Designing a nanobody against an Alternaria FAD-binding protein

This site on an FAD-binding domain-containing protein from Alternaria sect. Alternaria mixes strands, loops and helix. A binder has to satisfy exposed backbone groups and cover tyrosines while accommodating nearby charges. Nothing here has been assayed: the structures and all effects on binding are model predictions.

Target sequence: MDHQNKLRVIIVGSGLAGLTAARILREHHHVTVYERGDQTAATGGQGISISPNAVKILERIGYDREKAGAVPIYGYRSYDKEGNVKKDHEVDLKTRYGADQLTQKRSDFRDELMRLATAPSVELEIKGNPAHIVYDTKVVDLDAEEGRITLGDGTTAEADVVIG

Starting nanobody: QVQLQESGGGLVQPGGSLRLSCAASGRSISDYSMSWFRQAPGKEREFVAVASPGGDKTFYADSVQGRFTVSRDDAKNTVYLQMNSLKPEDTAVYYCAISFVFTRGGNYDYWGQGTQVTVSA

Predicted structure:
Amino acid sequence: MDHQNKLRVIIVGSGLAGLTAARILREHHHVTVYERGDQTAATGGQGISISPNAVKILERIGYDREKAGAVPIYGYRSYDKEGNVKKDHEVDLKTRYGADQLTQKRSDFRDELMRLATAPSVELEIKGNPAHIVYDTKVVDLDAEEGRITLGDGTTAEADVVIG
Amino acid sequence: QVQLQESGGGLVQPGGSLRLSCAASGRSISDYSMSWFRQAPGKEREFVAVASPGGDKTFYADSVQGRFTVSRDDAKNTVYLQMNSLKPEDTAVYYCAISFVFTRGGNYDYWGQGTQVTVSA
């Protein structure tokens, strides 16, 4: 059957792309994520909109729009300065593209991706082990040929793959 | 950079009233639509109400039409939701959101943290 060995994977940063990569790679590999900041994320109110194609992928890997507080984009409405409706139409993205476009608070979206990366595998009904997040750890150098990173305290970590 | 802070939630009996506030900081809300959403446990977040720029037009979800009133005070950079004739099914965390897009809708550029409303006997 499949003889691919598990790799040691280091991901630099726990941003949206890093956490998504961690969720995908954890099924087959040992994943460690190094995050410069502490566990307390900045809590700005910024929204993020996720395209139908991304929603298809995320929901296949267990993204829960309810936990993320996401809403589908139904349509749009524009107004003039007097408050009159200038344009109002429905957009059926689910029929056209096979999935909704979702909007949610960026920090809630990141929290849901963090759950996907770090939740027990039995909860997600997948194989592998959760990704390990190492906070308060700055990556200051990368040796791609050796698969080695240097941390802010001068120590090193080694991996078969580094994603930065 | 906009911060939205909801307040005014609480416990109320069926048939009662509450007034929610959403104070904005970092930017004037005067040119943007301001919306309310809610999310009950185990359910998806749903639209409740929107006030147009200037406040002259309002739109409501069918489930709250006639009972809820959205308004805004642009001088105080605040939007309100007056909730009357409250029912147990109105129990939820209520969120405000702001949209900067005039020509394409559906995006909400900033969200608040939410305020809990509980309607129980």

Numbering is sequential along each chain, with no antibody scheme. Swaps are always in the binder, and each variant is compared with the parent sequence, the best design so far.

At the start, the binder's framework meets target R65, E66, G69 and V71, CDR2 rests against target Y79, and CDR3 runs along target G45 to S49.

With G105->F and N107->H, predicted affinity falls sharply. In the parent's CDR3, G105 grazes target I73 and Y76, and N107 hydrogen-bonds to target S49. The two rings may be hard to fit into this version of the loop, but the variant has no reliable pose to inspect.

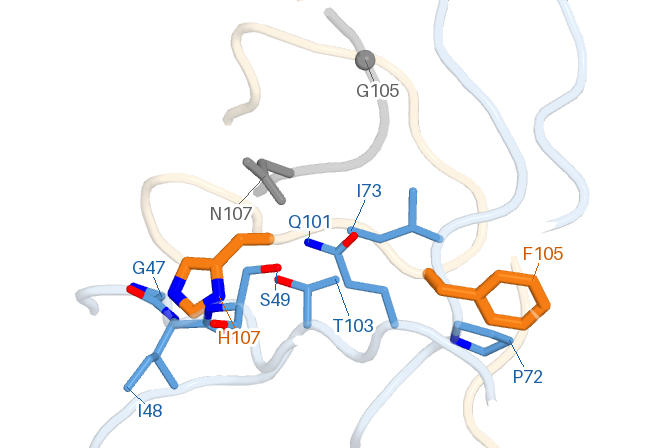
G105->F and N107->H laid onto the parent's pose near target S49 and I73, with old side chains gray, new ones orange and the target blue. Each close-up shows one of several predicted models, with close polar atoms joined by dashes; the discussion ignores those that don't recur across predictions.

K57->V with N107->D ranks far lower. In CDR2, K57 had rested on target G83, while aspartate puts a charge where a neutral amide bonded to target S49. That charge could be costly to bury, though the model cannot place the variant and either swap may be responsible.

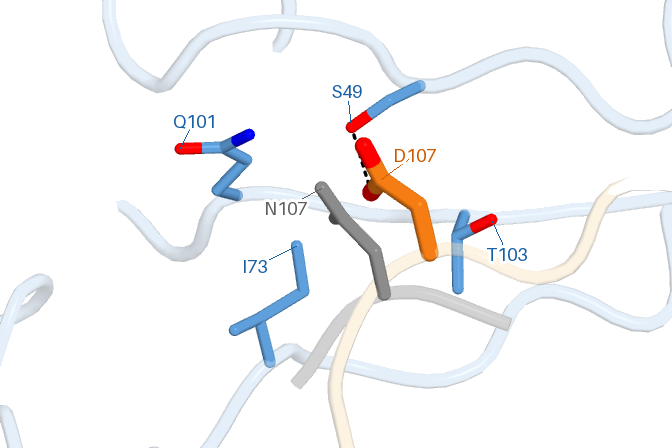
N107->D beside target S49, I73 and T103.

The pair D56->P and F100->P outperforms the parent in silico. Position 56 in CDR2 only brushes target E82 before and after, position 100 in CDR3 has no lasting contact, and binder W111 loses its packing on target V71. The contacts do not explain the gain; proline may stiffen a loop, or removing aspartate may ease repulsion from target E82. Both swaps are kept.

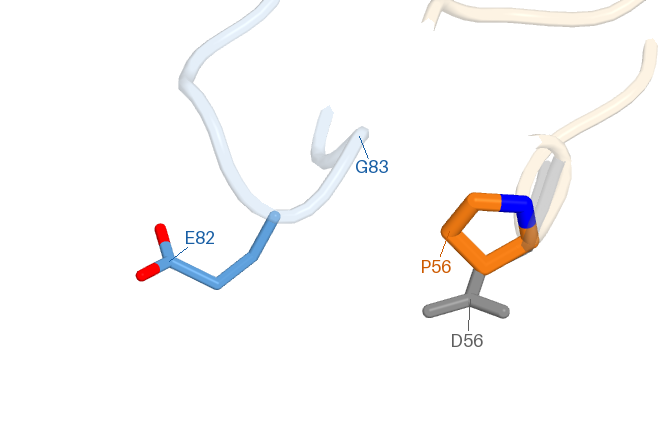
D56->P beside target E82 and G83.

After P56->A and F59->G, computed binding is essentially level. Alanine skims target E82 as proline did, and glycine gives up a faint CDR2 contact with target R77. Neither old side chain seems essential, and the parent stays.

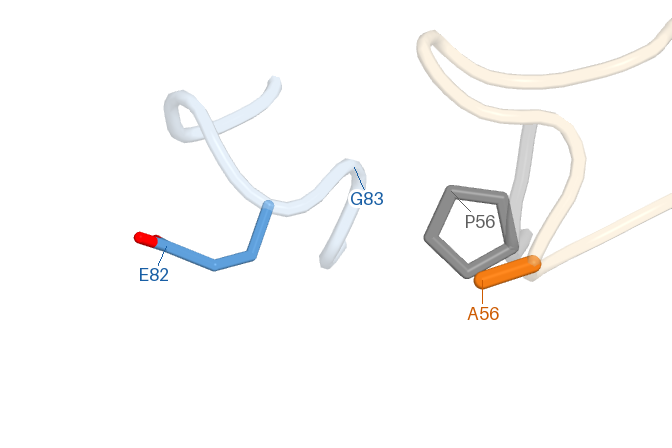
P56->A beside target E82 and G83.

Combining S52->Y, T103->W and R104->T makes the modelled interface deteriorate badly. In the parent, binder S52 and T103 lightly touch target G83 and R77 respectively, and R104 forms a salt bridge with target E90. Added bulk or the missing charge could matter, but no dependable pose emerges.

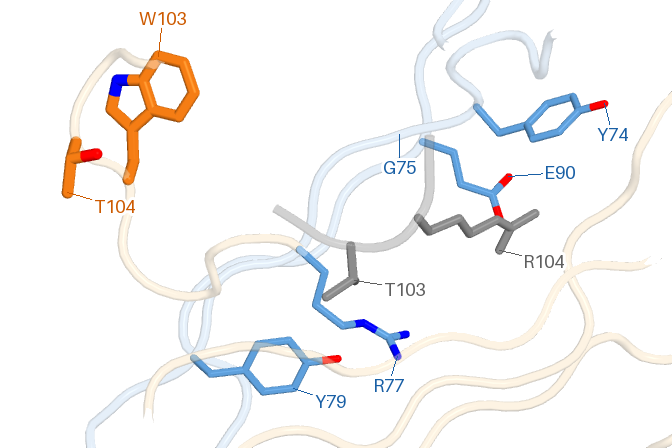
T103->W and R104->T laid onto the parent's pose near target R77, Y79 and E90.

Computed binding goes down steeply with S33->Y, R104->W and N107->Y. Large aromatics replace a CDR1 serine at the edge of target Y79, the arginine paired with target E90 and the asparagine bonded to target S49. Crowding is plausible, although the binding geometry is too uncertain to locate it.

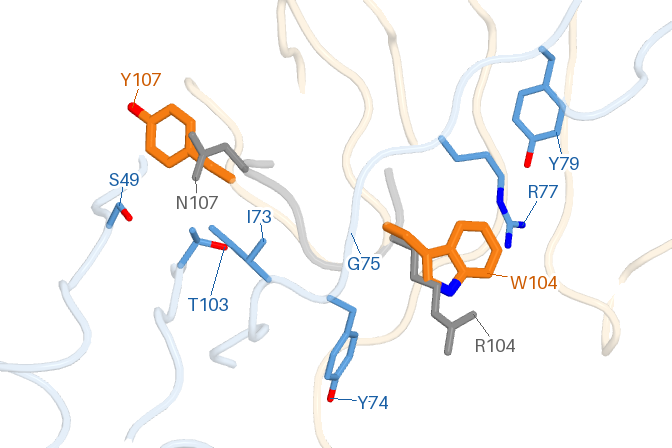
R104->W and N107->Y among target S49, I73, Y74 and R77.

V101->A, G105->F and N107->H together raise predicted affinity. V101 had only grazed target R77 and S78, whereas A101 makes a backbone-to-backbone hydrogen bond with target Y79. H107 keeps the bond to target S49 and adds packing on target I48, while F105 lightly touches target I73, G75 and Y76. The same two rings fared poorly in the first variant, so their effect apparently depends on the alanine, the prolines or both. All three swaps carry forward.

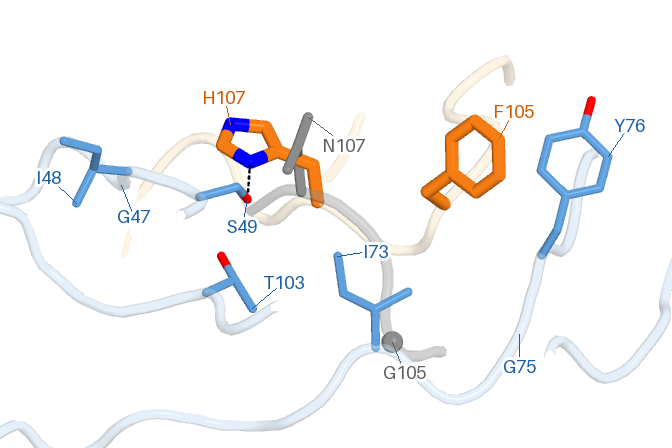
N107->H and G105->F near target I48, S49, I73 and Y76.

The variant with K57->R, T103->Q and Y110->D underperforms heavily in silico. R57 bonds to the backbone of target G83, Q103 stays peripheral, and binder E44 gains a salt bridge with target R65. However, the CDR3 tyrosine covered target G45 and Q46, while aspartate reaches only G45, and binder S52 and P53 come off target Y79. The lost packing probably outweighs the new polar contacts.

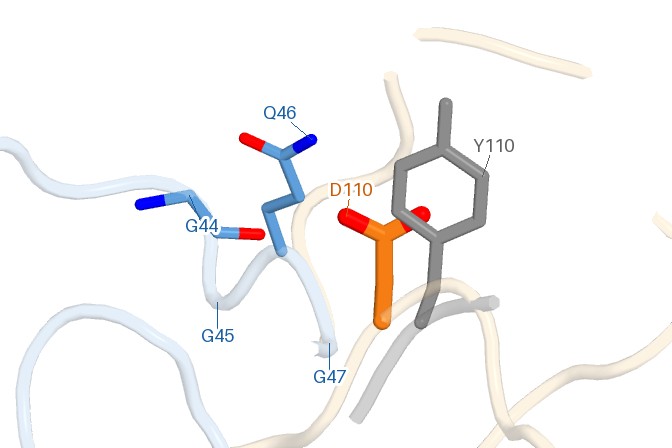
Y110->D against target G45 and Q46.

S52->P, F59->I and D109->G drop the design far down the ranking, leaving no trustworthy pose. S52 had packed on target Y79 and bonded to the backbone of target G83, F59 lay on target R77, and D109 in CDR3 paired its backbone with target G47. Proline lacks serine's hydrogen-bond donors, and glycine might loosen that pairing.

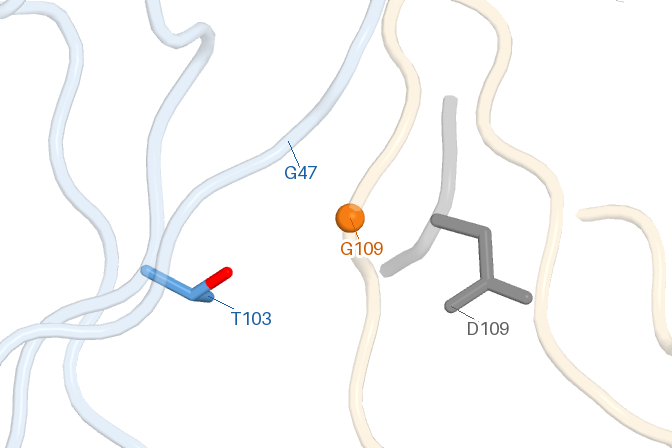
D109->G laid onto the parent's pose near target G47 and T103.

For A101->L with D109->Y, predicted affinity falls a long way. Both parent residues bond through their backbones, to target Y79 and G47 respectively. Larger side chains could hinder such close approach, though the model finds no convincing complex to confirm it.

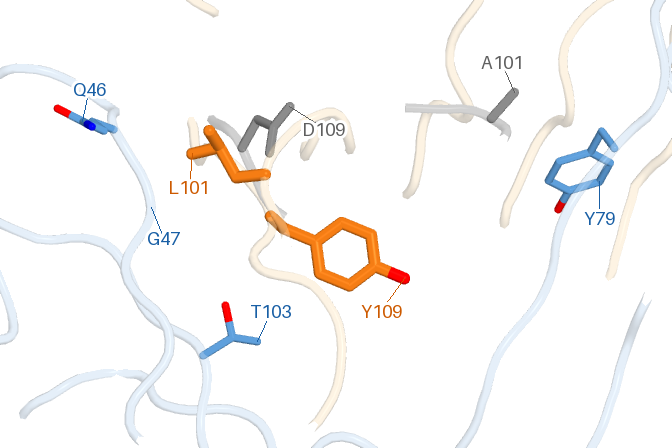
A101->L and D109->Y laid onto the parent's pose near target G47 and Y79.

When F102->H and Y108->I enter CDR3, the modelled interface improves. F102 had merely brushed target Y76; H102 pairs its backbone with target R77 and packs on target S78. I108 retains the packing on target T103 and adds a backbone hydrogen bond to it, although binder P53 leaves target Y79. The smaller side chains may let the loop settle closer to the strands. This becomes the parent sequence.

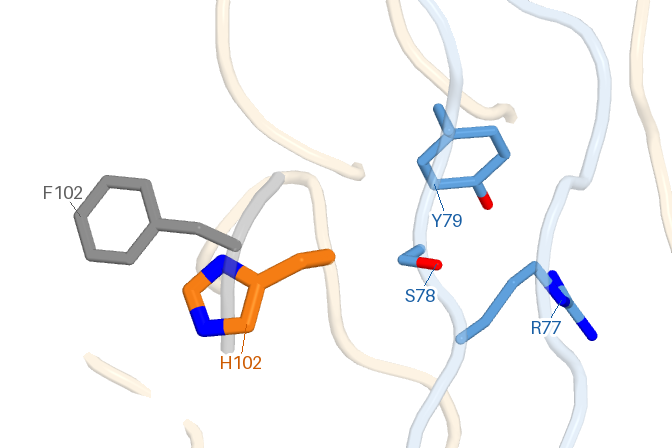
F102->H beside target R77, S78 and Y79.

S52->N and R104->K leave the ranking about where it was. Asparagine has a looser hold on target Y79, which binder F59 now packs against. Lysine skims target G75 and Y76 without arginine's close approach to the like-charged target R77. These changes may offset each other, and neither swap is kept.

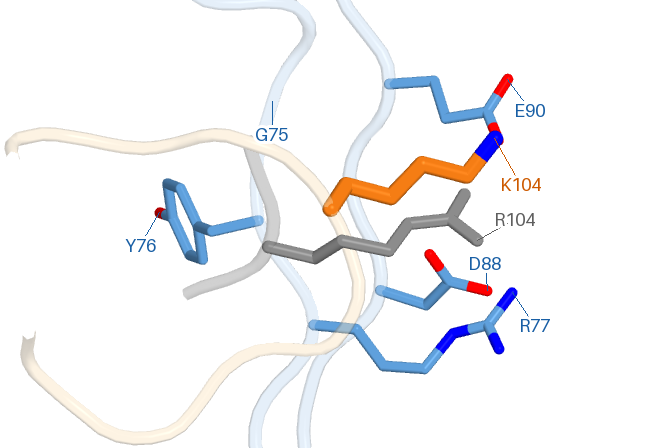
R104->K near target G75, Y76 and R77.

Predicted affinity holds steady with V50->L, G106->N and Y110->F, so the parent stays. L50 in CDR2 just reaches target Y79 and N106 in CDR3 gains packing on target Y76, but binder F105 loses a backbone bond to target Y74. F110 covers target G45 and Q46 as tyrosine did, suggesting that the ring matters more than the hydroxyl.

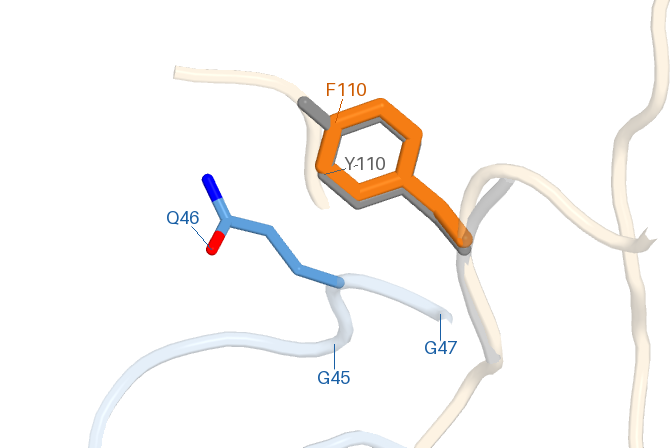
Y110->F against target G45, Q46 and G47.

S33->F plus I108->V performs on a par with the parent in silico and is set aside. F33 adds packing on target S78 and Y79, and valine preserves both of isoleucine's interactions with target T103. The backbone bond to target Y74 shifts from binder F105 to R104. Extra contact brings no evident gain here.

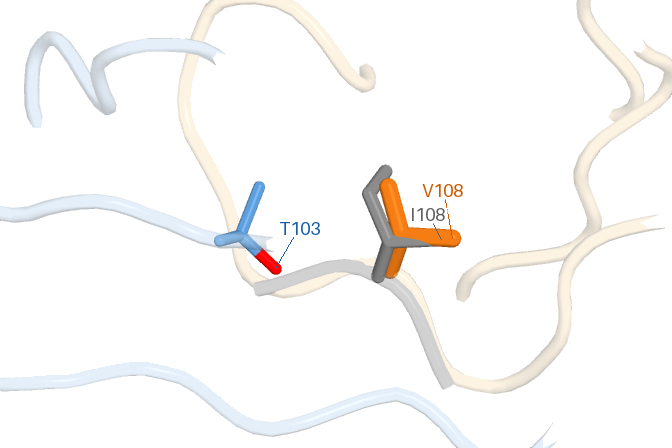
I108->V beside target T103.

With I108->K and D109->L, computed binding goes down drastically. A charged side chain replaces the hydrophobic one on target T103, and leucine replaces the aspartate whose backbone pairs with target G47. Either might unsettle this stretch, but the pose is too doubtful to tell.

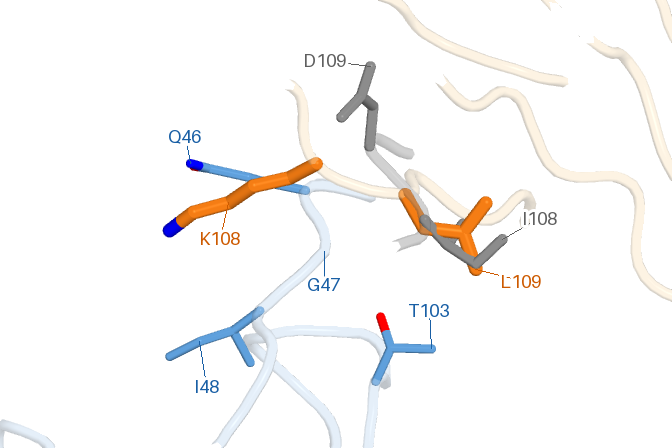
I108->K and D109->L laid onto the parent's pose near target G47 and T103.

K57->N and R104->K make no appreciable difference to predicted affinity. N57 turns a glancing contact with target G83 into a hydrogen bond to its backbone. K104 packs on target Y76, clear of target R77, while binder H107 loses packing on target G47. The trade appears even, and the parent stands.

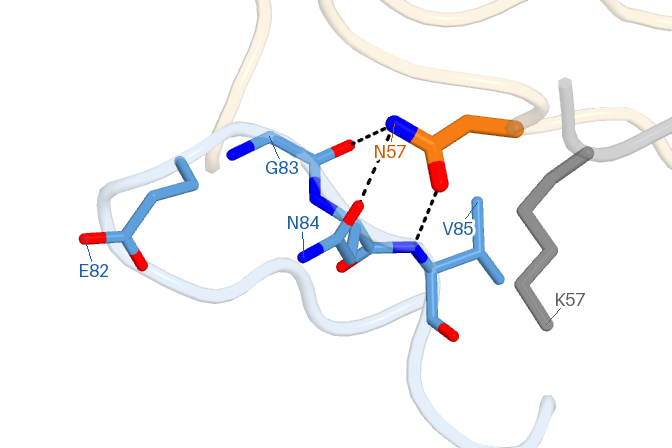
K57->N beside target G83 and N84.

The best design carries D56->P, F100->P, V101->A, F102->H, G105->F, N107->H and Y108->I. It ranks far above the start, with a confidently predicted interface.

Final sequence: QVQLQESGGGLVQPGGSLRLSCAASGRSISDYSMSWFRQAPGKEREFVAVASPGGPKTFYADSVQGRFTVSRDDAKNTVYLQMNSLKPEDTAVYYCAISPAHTRFGHIDYWGQGTQVTVSA

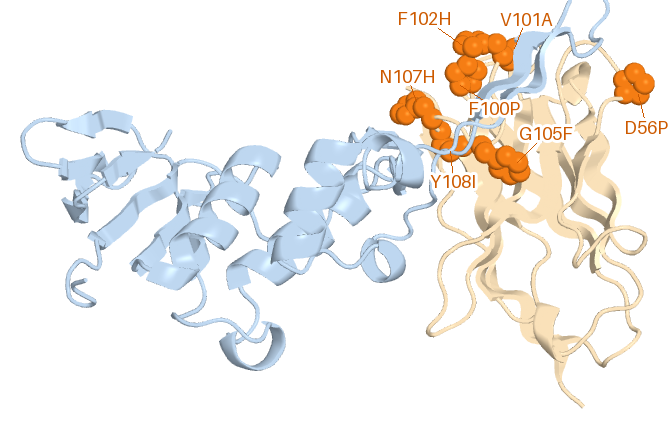
The final complex, with the target pale blue, the binder pale orange and changed side chains as orange spheres.

The predictions favor a CDR3 that lays its backbone along the target: binder H102 and T103 against target R77, F105 against target Y74, and D109 against target G47, with framework W111 continuing onto target G45. Other framework residues hold target E66, G69 and V71, and binder S52 rests on target Y79.

Among binder side chains, the modelled preference is for a small residue at 101, histidine at 102, a branched hydrophobic at 108 and an aromatic at 110. Histidine at 107 both packs and bonds to target S49, and it accompanies phenylalanine at 105 in a loop with P100 and A101. Arginine and lysine serve similarly at 104. Replacing D109, removing the positive charge at 104, or adding charge at 107, 108 or 110 appears only in variants that rank far lower. These changes are best avoided, although each came with other swaps and none is individually shown to be the cause.